# Single replacements in a nanobody directed at a MaoC-like domain-containing protein

The target was a MaoC-like domain-containing protein from a Rhodospirillaceae bacterium.

Target sequence: MPIETTAVMPHTHFEDFEVGQEMEYGRAIVTAEEIIRFGREFDPEPFHIGEEEAKETMFGGLIASGIHMAAMLRRMQADGFANVPSQGSPGWDELHFLAPTRPGDVLHVRTSILETRVSQSRPALGIVKMRHLVIDEQGEVKTSVLTTAFYDRRAAEI

Starting nanobody (numbered sequentially along the chain): QVQLQESGGGLVQAGGSLRLSCAASERDELIAAMGWFRQAPGREREFLAQITRSGRDIYYAESVKDRTTISRDNAKNTVYLEMNNLNADDTGIYFCAADTSFYPGSLDSVAYWGQGTQVTVSS

All structures and effects described here were computed, and none was measured by experiment.

## S101T

Bearing the S101T replacement, the binder was predicted to bind about as strongly as the starting design. In CDR3, S101 had only grazed target F97, whereas threonine hydrogen-bonded to that residue's backbone. The added bond brought no evident advantage, and serine was retained.

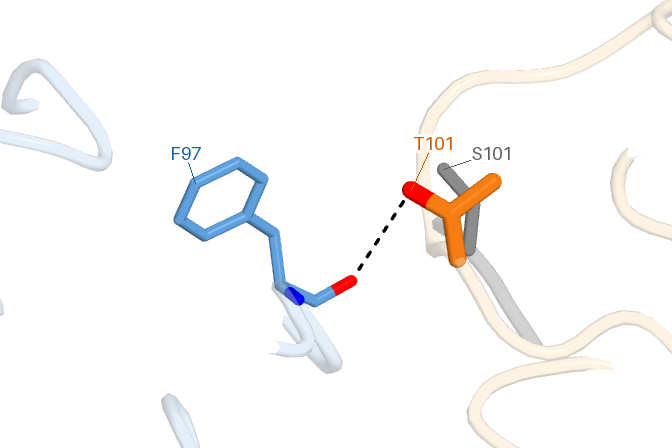
S101T beside target F97, with the old side chain in gray, the new one in orange and the target residue in blue. Here and below, any dashes link polar atoms that lie close in one sampled model; the text goes by what most predictions agree on, which may be fewer bonds.

## S109Y

Summary for S109Y: a large predicted setback. S109, in CDR3, had no persistent contact with the target, yet the tyrosine mutant could not be placed reliably. The contacts did not explain this loss, and the starting design was kept.

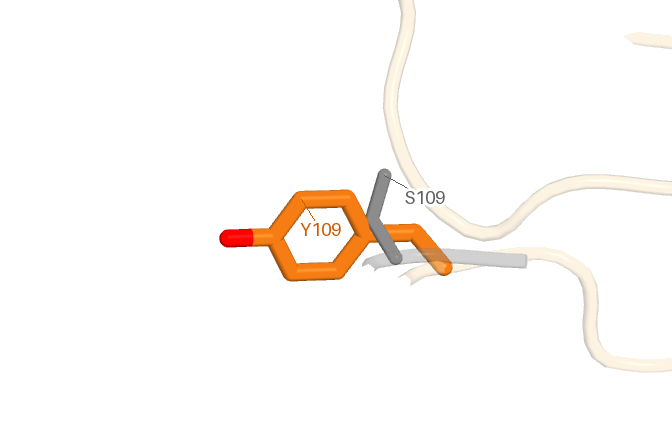
S109Y, with no target residue near enough to be drawn.

## Y59E

Y59E yielded a binder expected to grip the target far less firmly than the starting design. Binder Y59, in CDR2, had rested against target F59, and no dependable binding geometry emerged with glutamate. A charged carboxylate was probably a poor substitute for an aromatic ring beside this hydrophobic residue.

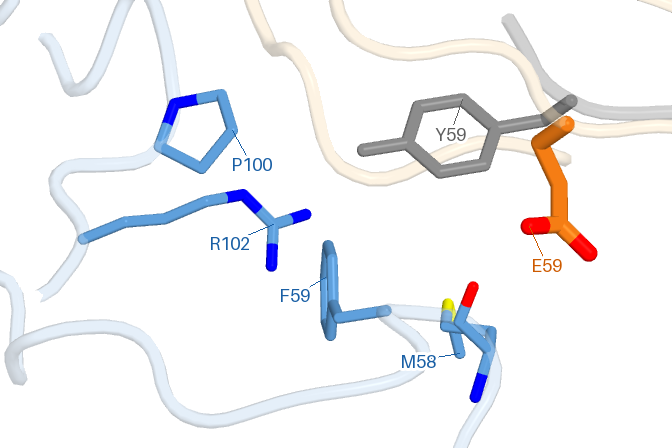
Y59E with target M58, F59, P100 and R102.

## A32W

With A32W, the binder was predicted to bind much less strongly. The methyl group of A32, in CDR1, had lain against target L98, while the mutant's position on the target was uncertain. The bulky indole may have needed more room than this contact allowed.

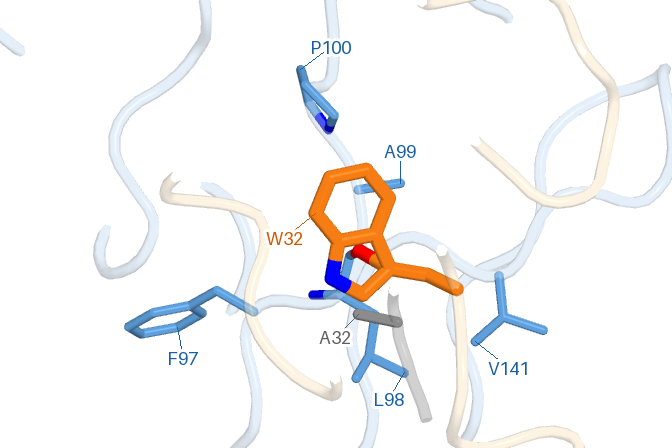
A32W with target F97, L98, A99, P100 and V141.

## S54T

Summary for S54T: a neutral change in predicted binding. At this CDR2 position, serine and threonine both lay against target E140 and hydrogen-bonded to it. Threonine preserved the hydroxyl, and its extra methyl group apparently added little, so the starting design remained the best design so far.

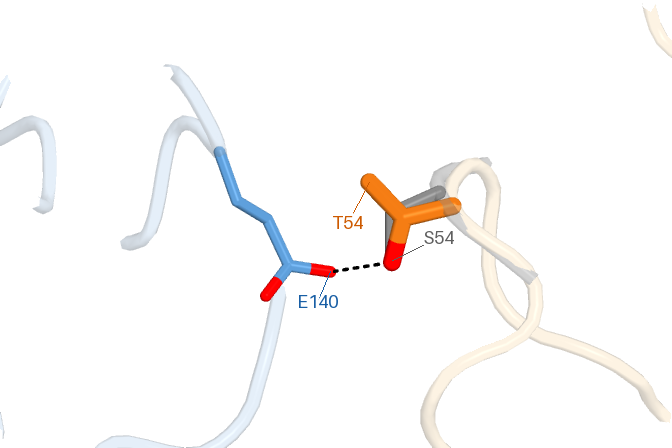
S54T beside target E140.

## R53W

R53W yielded a binder modelled to grip the target far more firmly than the starting design. R53, in CDR2, had made no lasting target contact. Tryptophan settled against the target loop formed by Q138, G139 and E140, and its backbone hydrogen-bonded to E140. The flat indole plausibly suited this loop because glycine, lacking a side chain, lets a ring approach the main chain closely.

Contacts also shifted elsewhere. In CDR1, R27 gained a hydrogen bond to the backbone of target G139, and E29 gained a salt bridge with target R110 and contact with target V141. Binder R56 lost its salt bridges with target D136 and E140 and its hydrogen bond to target Q138. The benefit may therefore have reflected this rearrangement as well as the ring's own contacts. The mutant became the best design so far, and R53W was carried forward.

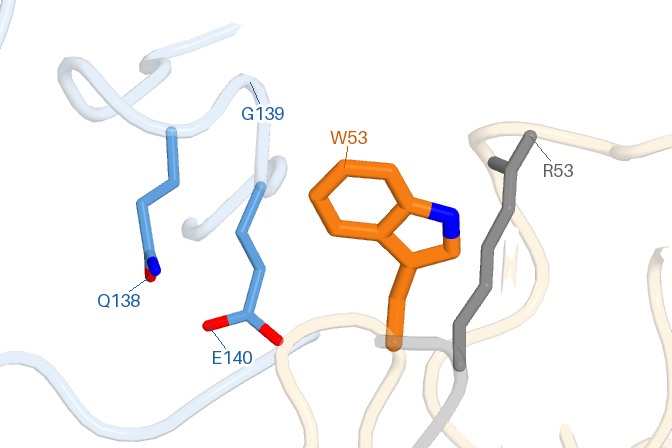
R53W with target Q138, G139 and E140.

## F102I

Bearing F102I, the binder was predicted to bind less strongly than the R53W design. F102, in CDR3, had nestled against target F59, F97, L98, A99 and P100. Isoleucine kept these contacts except that with L98, and formed a main-chain hydrogen bond with the backbone of target F97. The smaller, branched side chain probably covered this hydrophobic patch less completely.

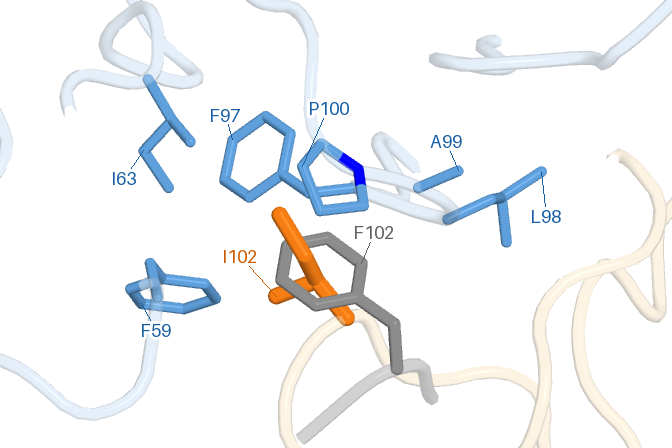
F102I with target F59, I63, F97, L98, A99 and P100.

## F102W

Summary for F102W: a predicted setback relative to the best design so far. Tryptophan reached target I63 and hydrogen-bonded to the backbone of target F97, but lost the packing that phenylalanine had made against F97. Since both a smaller and a larger hydrophobic residue fared worse, the patch appeared to select for shape. F102 was retained.

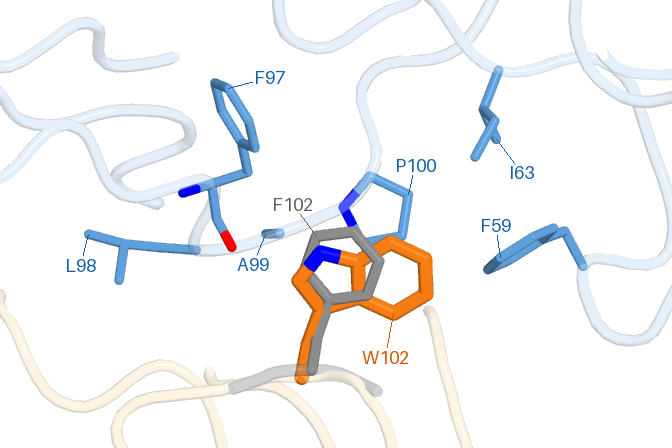
F102W with target F59, I63, F97, L98, A99 and P100.

## D57W

D57W gave a binder expected to hold the target far less firmly than the best design so far. D57, in CDR2, had touched target P100 and formed a salt bridge with target R102, despite lying near the like-charged target E140. The mutant had no reliable bound arrangement. Loss of the ion pair, added bulk or both could have been responsible.

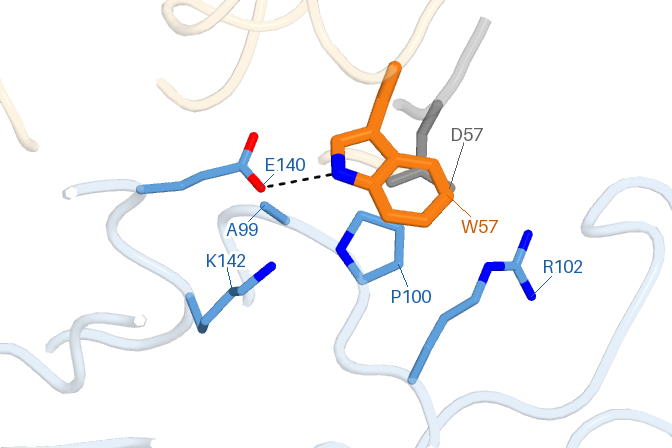
D57W with target A99, P100, R102, E140 and K142.

## R56W

Carrying R56W, the binder had much weaker computed binding. In the R53W design, CDR2 residue R56 formed a salt bridge with target D105, hydrogen-bonded to the backbone of target P100 and lay against target R102, although target R102 and K142 shared its positive charge. The tryptophan mutant could not be positioned with confidence, possibly because a rigid, neutral ring could not reproduce arginine's polar contacts.

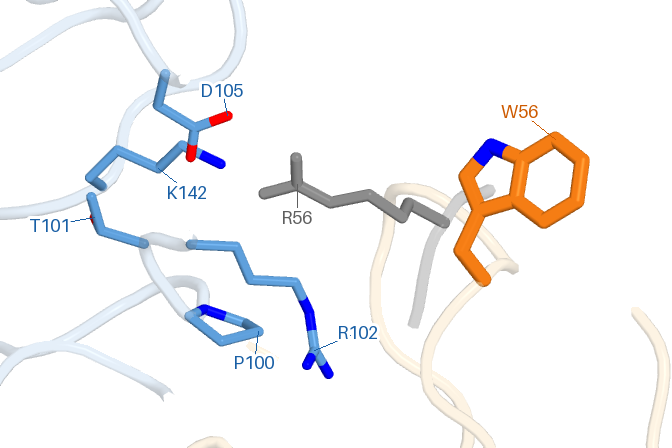
R56W with target P100, T101, R102, D105 and K142.

## A32P

Summary for A32P: essentially no change in predicted binding. Proline met target L98 as alanine had, although binder T52 lost its hydrogen bond to target E140. Together with A32W, this suggested that the position accommodated compact side chains more readily than large ones. Alanine was kept.

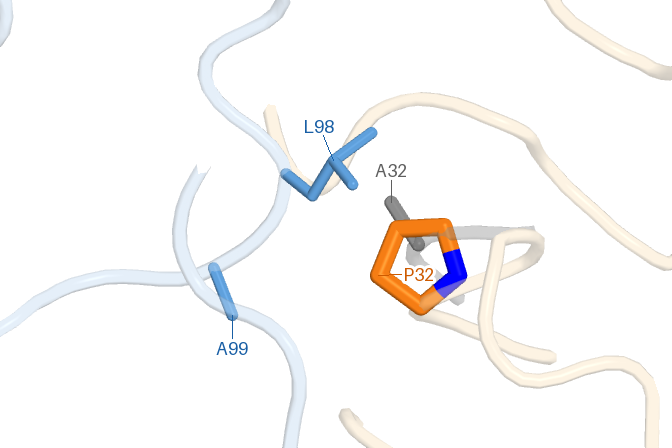
A32P beside target L98 and A99.

## D57K

D57K yielded a binder predicted to grip far less firmly than the best design so far. Lysine reversed the charge that had paired with target R102, and no trustworthy complex emerged. Nearby target E140 evidently offered no adequate alternative partner. Both replacements of D57 removed its carboxylate, consistent with a need for the salt bridge, though both also added size.

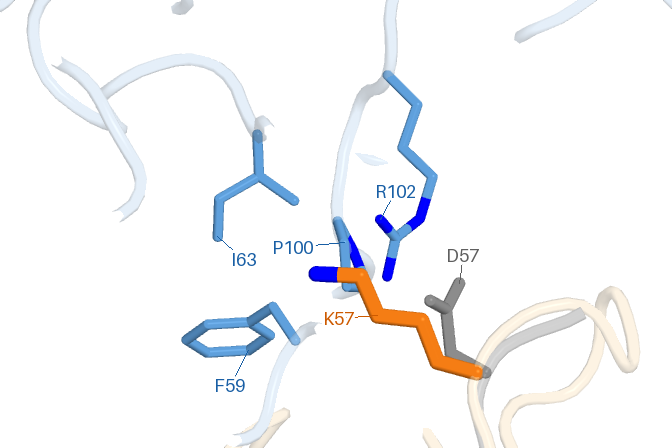
D57K laid onto the earlier design's pose, with target F59, I63, P100 and R102.

## R56Y

Bearing R56Y, the binder was expected to bind much less strongly. Its placement on the target was unresolved, as with R56W. Tyrosine can form hydrogen bonds but lacks the charge to pair with target D105, so both aromatic mutants pointed to a likely role for arginine's charge and flexible reach.

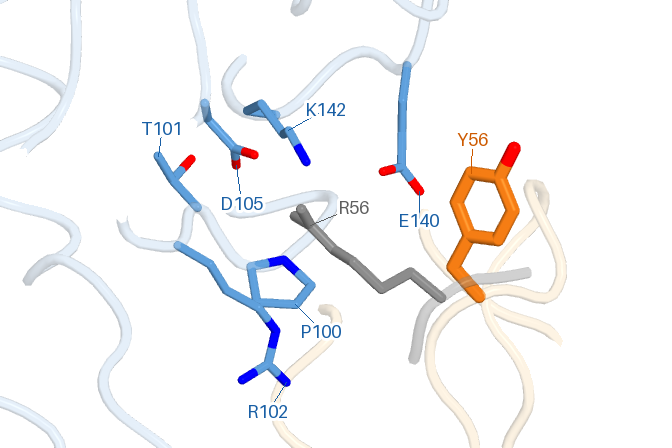
R56Y with target P100, T101, R102, D105, E140 and K142.

## T52R

Summary for T52R: a large setback in modelled binding. T52, in CDR2, had hydrogen-bonded to target E140. Although arginine could in principle pair with that glutamate, the mutant adopted no well-defined bound position. A32P had lost the same hydrogen bond without evident cost, so crowding or repulsion from target K142 seemed likelier causes than the missing bond alone.

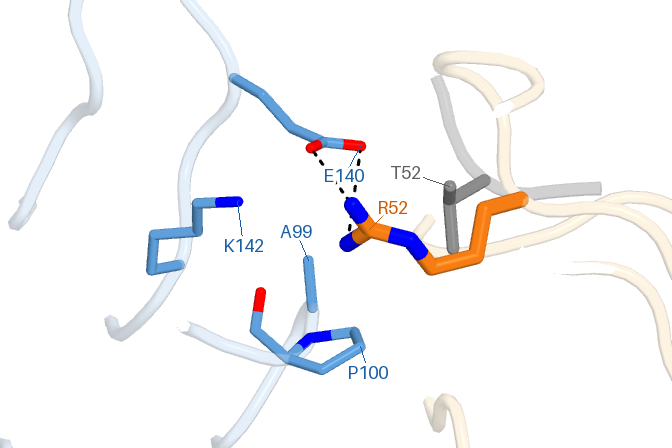
T52R with target A99, P100, E140 and K142.

## T100K

T100K yielded a binder predicted to grip the target more firmly than the best design so far. T100, in CDR3, had only brushed target L98, and lysine made similarly marginal contact with target F97 and L98. These contacts did not account for the gain. The replacement was kept alongside R53W.

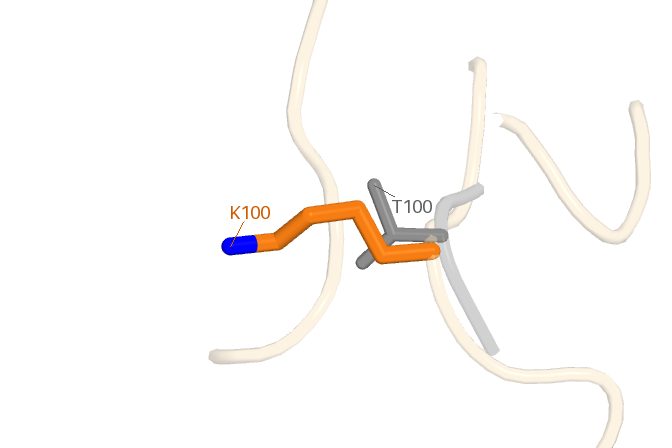
T100K, with no target residue near enough to be drawn.

## Final design and target preferences

The best design overall was R53W+T100K. It was predicted to bind far better than the starting nanobody, and its interface was modelled with moderate confidence.

Final sequence: QVQLQESGGGLVQAGGSLRLSCAASERDELIAAMGWFRQAPGREREFLAQITWSGRDIYYAESVKDRTTISRDNAKNTVYLEMNNLNADDTGIYFCAADKSFYPGSLDSVAYWGQGTQVTVSS

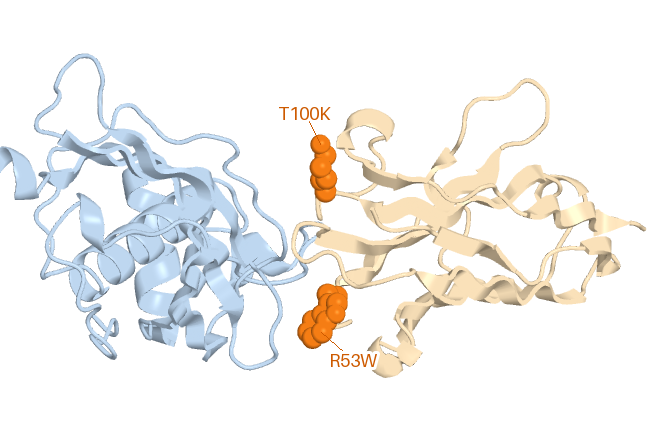
The whole final complex, with the target in pale blue, the binder in pale orange and the side chains changed by R53W+T100K as orange spheres.

The predictions favored aromatic residues against two loop regions of the target. Binder W53 covered target Q138 to E140, while binder F102 fitted the hydrophobic patch of target F59 and F97 to P100, where it outperformed isoleucine and tryptophan. Binder Y59, Y103 and P104 extended the contact over target M58 and F59, although the latter two binder positions were never varied.

Around these contacts, the models favored arginine at binder position 56, facing target D105, and aspartate at 57, facing target R102. They accepted small hydroxyl-bearing residues at 52 and 54, beside target E140, and a compact residue at 32, against target L98. Lysine was preferred to threonine at binder position 100 without a clear structural reason.

The predictions argued against bulky replacements at binder positions 32 and 52, aromatic residues at 56, tryptophan or charge reversal at 57, and glutamate at 59. They also disfavored tyrosine at 109, a sign that a position without steady target contacts was not necessarily free to change.